The target is a putative HEPN domain protein from bacteria.

Target sequence: MNRWRDWYSQGVRDLEKACLDAEEGYHEWACFTAQQAAEKVTKALALRVGVEVWGHSVREILQVVSERVHIPPAVMDAARILDLYYIPPRYPNGFPSGRPADYFTRRESEEALRAARTILAFCEGVLSGERDA

Starting minibinder: MEKLTIKEFKKLALKKGGNNEKAADEVVELLKKYPSKFPKKMEKLRPELKKILKKHFGDDSEEYFLAIMVLMIIYSGPIKDQ

Predicted starting complex, target first:
Amino acid sequence: MNRWRDWYSQGVRDLEKACLDAEEGYHEWACFTAQQAAEKVTKALALRVGVEVWGHSVREILQVVSERVHIPPAVMDAARILDLYYIPPRYPNGFPSGRPADYFTRRESEEALRAARTILAFCEGVLSGERDA
Amino acid sequence: MEKLTIKEFKKLALKKGGNNEKAADEVVELLKKYPSKFPKKMEKLRPELKKILKKHFGDDSEEYFLAIMVLMIIYSGPIKDQ
Repeated sequence: MNRWRDWYSQGVRDLEKACLDAEEGYHEWACFTAQQAAEKVTKALALRVGVEVWGHSVREILQVVSERVHIPPAVMDAARILDLYYIPPRYPNGFPSGRPADYFTRRESEEALRAARTILAFCEGVLSGERDA
Repeated sequence: MEKLTIKEFKKLALKKGGNNEKAADEVVELLKKYPSKFPKKMEKLRPELKKILKKHFGDDSEEYFLAIMVLMIIYSGPIKDQ
């Protein structure tokens, strides 16, 4: 059974949570969760168009998807931004001192959310066209 | 992305719901009830939205629920007053 809907719906739920985290001041969580949302929705797209993908890089997932679907440069740029948020929001060891919560602000979470919305809008557009065709 | 007016949101919701005018009207009325709904009120809004969509679409309601959620997320929550 192709599970693309499960991946897609969980990714959408992750992005909902990322928006809540940002509004509540959990900017490092919002950034990480936005990356997770994009990873899941792009994996859903990969499953839907019949390519195999692995790993956590949104950029790499979309590179493979590009074998079947044109990926606009703005979408690829969003993926690169989100890949920056996979590790640093989770662990103190990526910073010279302090913790992720001391470094991530509204500016970072707004960037991550904008990037993840770009990815979601792209994926939704392709998935809707696939259903209509 | 720029926030949608109520008319723009209804237009997109109608396309996702096979032009079911009654369903789209009920969704819009629900969103008006929660003017600052996204993201803080989503857990309160979610069961009411599911109920509306189940009423109108039966077993197909999950797909349309997801489409509506995606619209709210993509367009950053609250619909503009128009």

All structures and effects on binding described here come from computational prediction, and none has been measured.

Should Glu43Arg/Ile74Tyr be made, predicted recognition of the target deteriorates. In the parent (the best design so far), Glu43 sits near the like-charged target Glu16, and Ile74 rests against target Leu120 and Ala121. The variant has no reliable pose. Arginine looks a sensible partner for Glu16, so the bulky tyrosine may be the problem, but the edits are not tested separately.

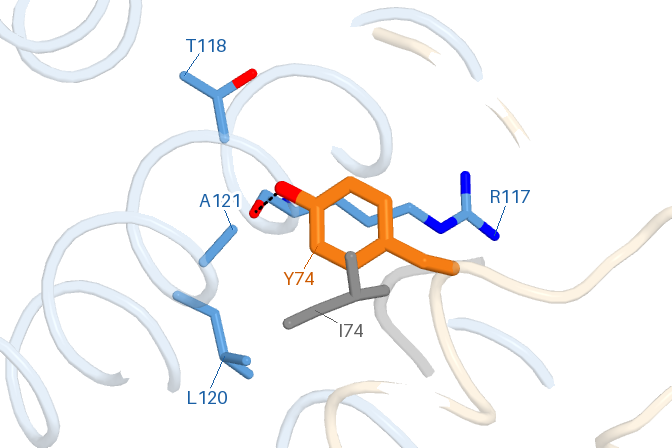
Ile74Tyr beside target Arg117, Thr118, Leu120 and Ala121, with the old side chain gray, the new one orange and target residues blue. The close-ups each come from a single predicted structure, whose polar contacts are dashed; the text follows the consensus of the predictions, so the two can differ.

Following Lys11Glu/Val70Ser, modelled binding is enhanced. Binder position 11 makes no lasting contact either way. In helix 4, Val70 lay against target Val12, Leu120 and Glu124, whereas Ser70 hydrogen-bonds to target Tyr8. Binder Ser76 gains a hydrogen bond to target Arg117, while binder Phe38 and Lys40 lose packing with target Cys19 and Glu23, respectively. The new polar contacts plausibly help, though neither edit can take sole credit. This variant becomes the parent.

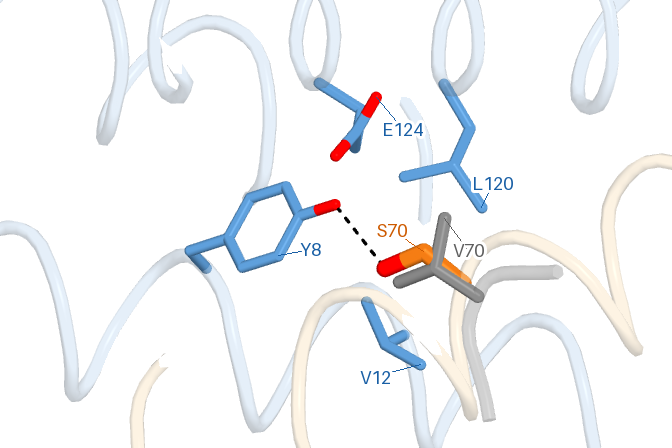
Val70Ser with target Tyr8, Val12, Leu120 and Glu124.

The prediction for Lys41Leu is strongly affinity-reducing. Binder Lys41, in helix 3, has no persistent contact with the target, yet with leucine there the complex cannot be placed with confidence. The contacts don't explain this.

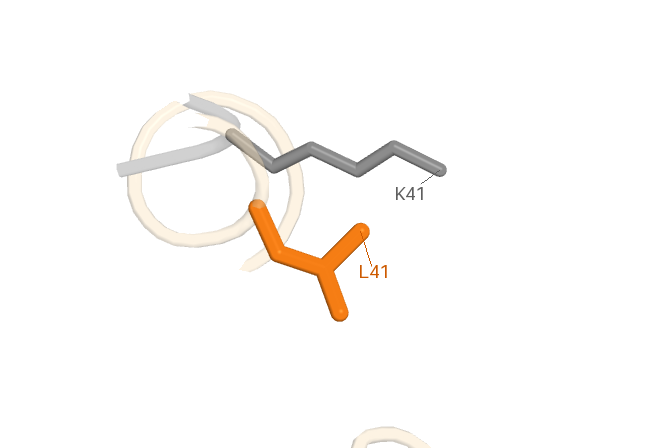
Lys41Leu, with no target residue near enough to draw.

If you make Met69Gln, predicted binding goes down sharply. Met69, in the binder's helix 4, only grazes target Val12 and Glu16, and glutamine leaves the pose uncertain. The two side chains are similar in size, so methionine's nonpolar character may matter more than its light contact suggests.

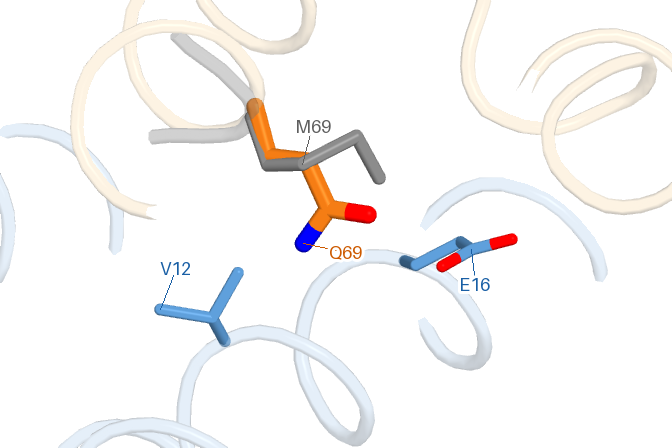
Met69Gln overlaid on the parent's pose, near target Val12 and Glu16.

At a glance, Phe38Tyr seems to hurt modelled binding badly. The binder's loop residue Phe38 just brushes target Glu23 in this parent, and the variant finds no dependable pose. The added hydroxyl may be hard to accommodate, though the contacts don't show why.

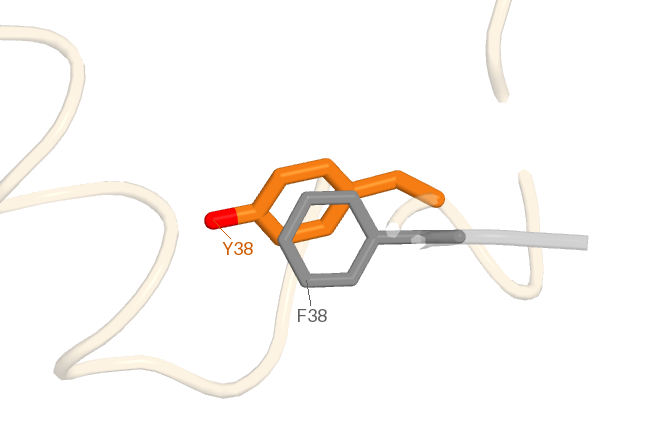
Phe38Tyr, with no target residue within drawing range.

Should Ile74Glu be made, recognition is expected to deteriorate severely. Binder Ile74 covers target Leu120 and Ala121, and with glutamate no convincing complex forms. A charge is probably costly on this nonpolar patch. Taken with the earlier tyrosine variant, this suggests a preference for a medium-sized aliphatic side chain.

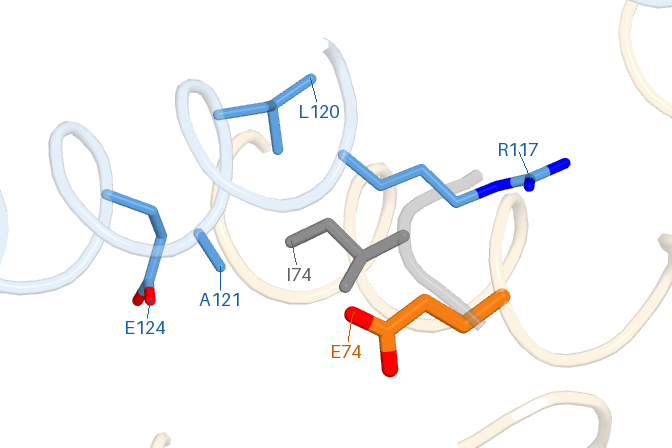
Ile74Glu among target Arg117, Leu120, Ala121 and Glu124.

Following Pro39His, predicted binding is reduced. The binder's Pro39 nestles against target Cys19 and Leu20, while the histidine variant has no clear placement. Proline offers a compact nonpolar surface and restrains its loop, and histidine probably does neither job as well.

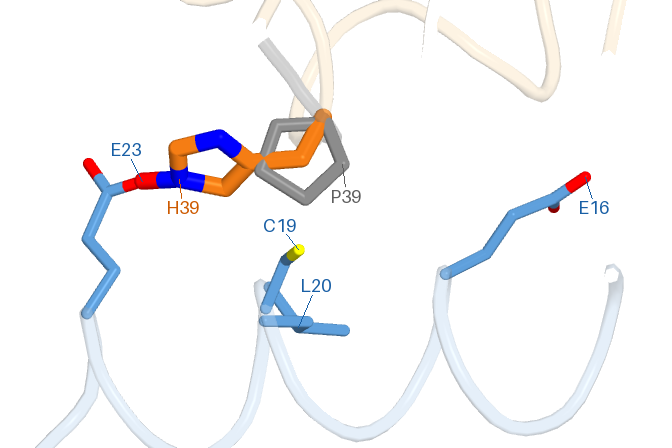
Pro39His with target Glu16, Cys19, Leu20 and Glu23.

Arg46Gln/Ser76Ala is computed to be heavily affinity-reducing. In the parent, helix 3 residue Arg46 forms a salt bridge with target Glu16, despite lying near the positive target Arg13, and loop residue Ser76 hydrogen-bonds to target Arg117. The edits remove the charge and the hydroxyl, and the pose becomes unreliable. Either loss could be responsible.

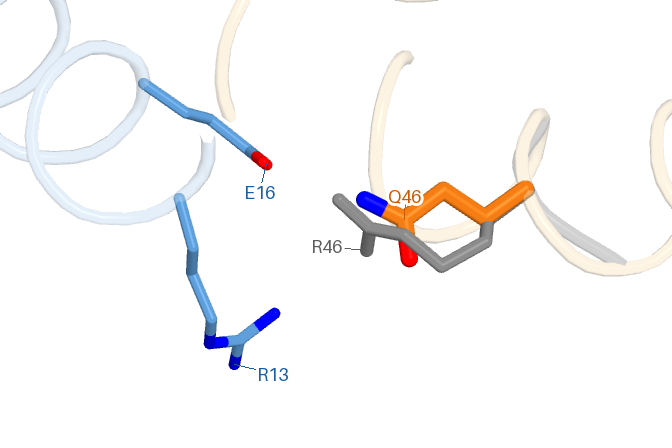
Arg46Gln superimposed on the parent's pose, with target Arg13 and Glu16.

If you make Met69Arg/Ser76Lys, modelled binding goes down steeply, and no trustworthy pose remains. Arginine puts a charge where binder Met69 skimmed target Val12 and Glu16, and lysine replaces the serine that bonded to target Arg117 with a potentially repulsive group. The effects can't be separated, but the result fits a nonpolar preference at position 69.

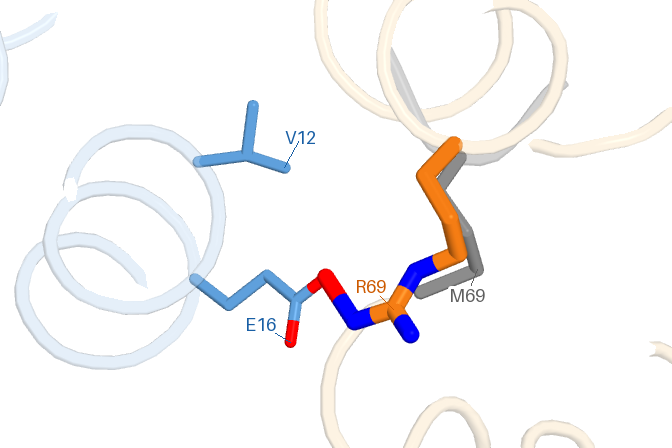
Met69Arg next to target Val12 and Glu16.

A quick look at Arg46Lys/Ser70Asp suggests serious harm to predicted binding. The parent's links from Arg46 to target Glu16 and from Ser70 to target Tyr8 give way to an unresolved pose. Lysine keeps the charge but has less reach, and aspartate brings a negative charge near target Glu124. Either might be costly.

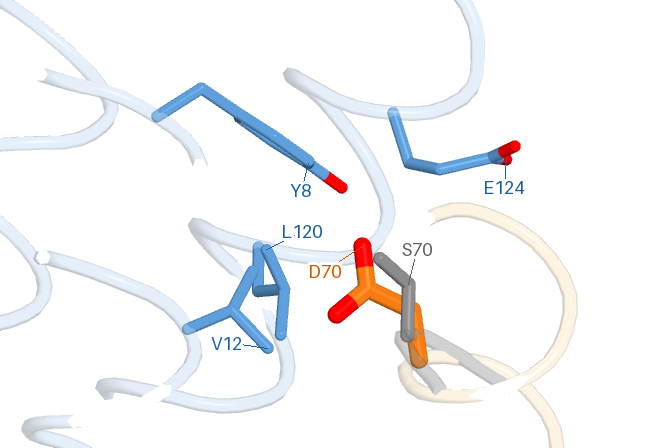
Ser70Asp laid over the parent's pose, with target Tyr8, Val12, Leu120 and Glu124.

Should Met1Phe/Leu66Asp be made, computed recognition deteriorates. Binder Met1 only skims target Arg117 and Ala121, while Phe1 lies against both and Thr118. In helix 4, Leu66 sat against target Ser9, whereas Asp66 meets target Tyr8 and forms a salt bridge with target Arg5. These contacts look attractive and don't explain the decline, so new contacts alone are a poor guide.

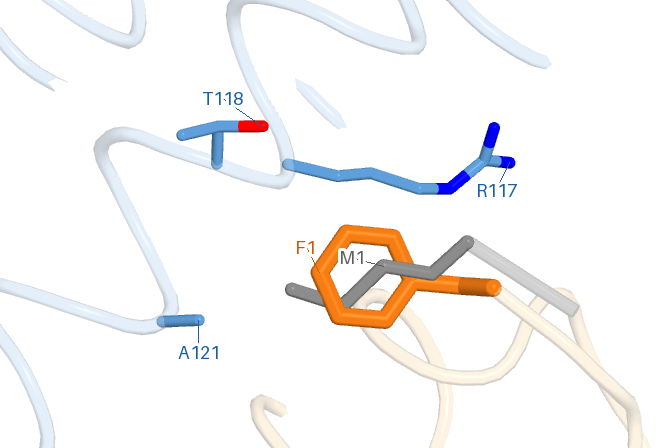
Met1Phe against target Arg117, Thr118 and Ala121.

Following Ser70Thr/Ser76Arg, predicted binding is greatly reduced. The binder's serines hydrogen-bond to target Tyr8 and Arg117, respectively, and the variant cannot be positioned reliably. Threonine keeps a hydroxyl but adds a methyl group, while arginine sets a large positive side chain beside Arg117. Crowding or repulsion could be at work.

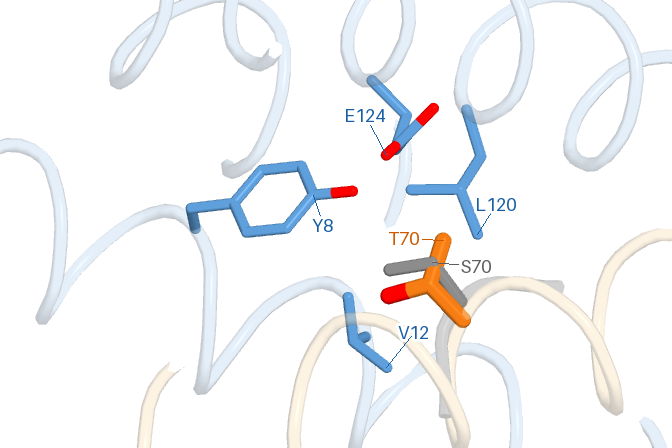
Ser70Thr amid target Tyr8, Val12, Leu120 and Glu124.

The prediction for Ile73Val is affinity-enhancing. Like isoleucine, valine at this helix 4 position fits against target Leu15, Glu16 and Leu120, and its backbone hydrogen-bonds to target Arg117. Elsewhere, binder Phe38 gains packing with target Glu16 and Cys19, and binder Lys40 with target Glu23. Trimming the side chain may let the surfaces settle closer together. The edit is carried forward.

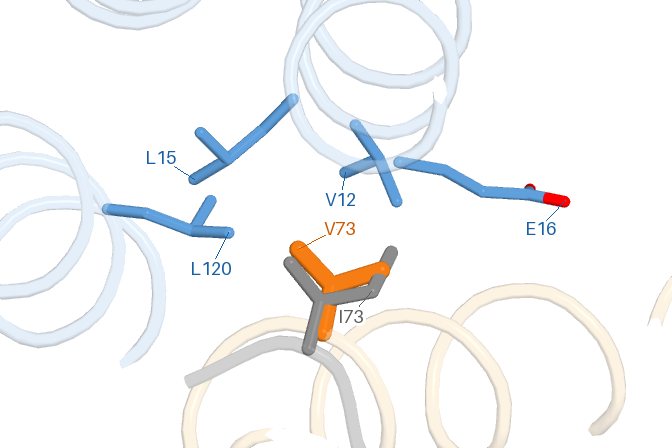
Ile73Val with target Val12, Leu15, Glu16 and Leu120.

If you make Val73Ile/Ser76Arg, expected binding drops a long way. This undoes the previous edit and replaces the binder serine that hydrogen-bonds to target Arg117, leaving no credible pose. Since the earlier parent docked well with Ile73, the arginine is the likelier cause, perhaps through repulsion from Arg117.

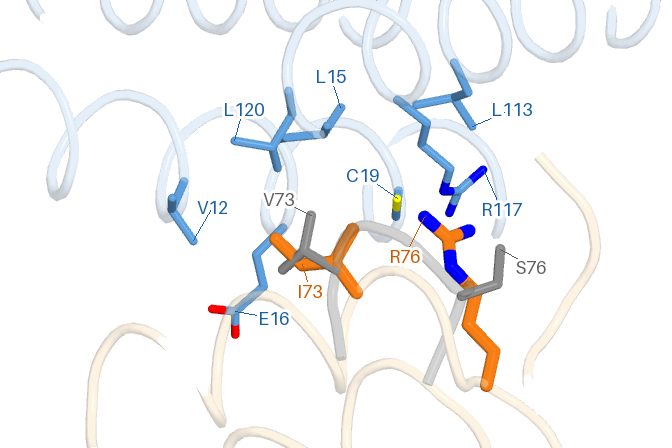
Val73Ile/Ser76Arg overlaid on the parent's pose, near target residues including Leu15, Glu16, Arg117 and Leu120.

On a quick pass, Leu12Lys/Lys16Arg seems to help predicted binding. Both edits lie in the binder's helix 1, where position 12 makes no regular contact before or after. Lys16 had a salt bridge to target Glu124 and a hydrogen bond to target Ser128. Arg16 keeps the bridge, loses that hydrogen bond, and lies along target Glu124 and Glu130. Binder Ile74 gains a backbone hydrogen bond to target Arg117, and binder Met1 shifts from target Ala121 to Arg117. Both edits could suit this acidic stretch, and both pass into the parent.

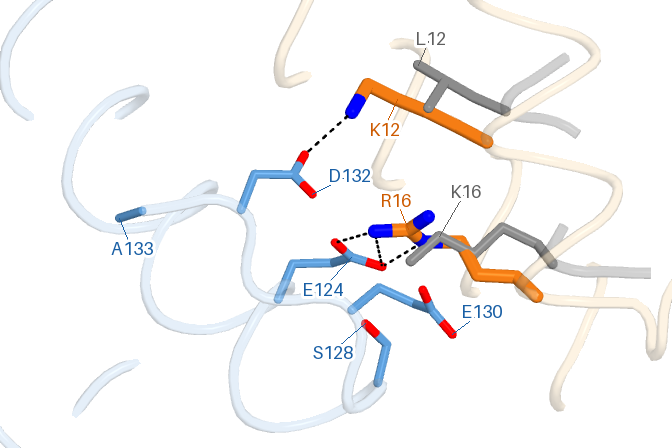
Leu12Lys/Lys16Arg near target Glu124, Ser128, Glu130 and Asp132.

Should Asn19Gly/Glu63Asp be made, modelled recognition continues about unaltered. Binder loop position 19 stays out of regular contact, and in helix 4, Asp63 keeps the salt bridge that Glu63 made with target Arg5. Either acid appears to reach, and the parent is retained.

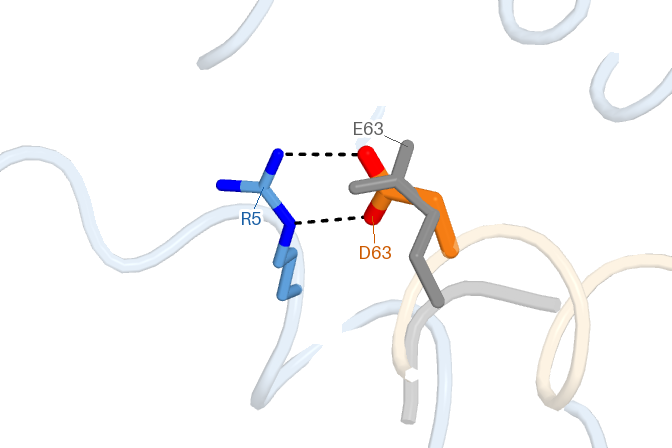
Glu63Asp beside target Arg5.

Following Phe38Ile, predicted binding is reduced. Binder Phe38 rests on target Cys19, whereas isoleucine only brushes target Glu23, and binder Val73 loses contact with target Leu120. Gains elsewhere, including a salt bridge from binder Lys12 to target Glu130, don't compensate. With tyrosine also disfavored, this position seems to prefer a plain aromatic ring.

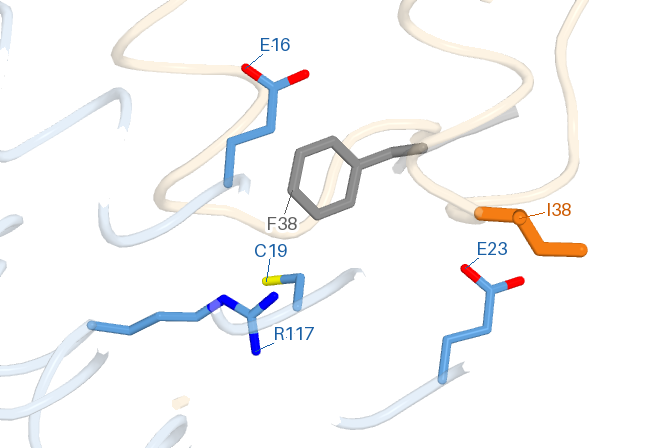
Phe38Ile with target Glu16, Cys19, Glu23 and Arg117.

The best design overall carries Lys11Glu/Leu12Lys/Lys16Arg/Val70Ser/Ile73Val. Its interface is modelled with confidence, and it is predicted to bind far better than the starting design.

Final sequence: MEKLTIKEFKEKALKRGGNNEKAADEVVELLKKYPSKFPKKMEKLRPELKKILKKHFGDDSEEYFLAIMSLMVIYSGPIKDQ

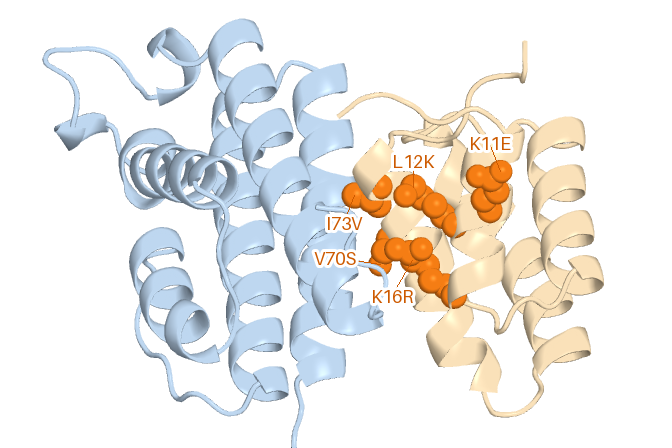
The final complex, with the target pale blue, the binder pale orange and side chains that differ from the start as orange spheres.

For this target, the predictions favor a compact nonpolar center on the binder's helix 4: Val73 against target Val12, Leu15 and Leu120, Ile74 against target Leu120 and Ala121, and Met69 nearby. In the binder's loop, they favor Phe38 and Pro39 over target Cys19 and Leu20.

Around that center, the favored design uses small hydroxyl side chains at binder positions 70 and 76 to bond with target Tyr8 and Arg117. It pairs binder Arg16 with target Glu124, Lys40 with target Glu24, Arg46 with target Glu16, and an acid at 63 with target Arg5. These polar preferences are less certain, because they rest on combined edits or modelled contacts alone.

The predictions argue against polar or charged replacements at binder positions 69 and 74, extra bulk at 73, long positive side chains at 76, and the substitutions tried at 38 and 39. They also caution against treating residues outside the interface as free to change, since replacing binder Lys41 with leucine is enough to unsettle the modelled complex.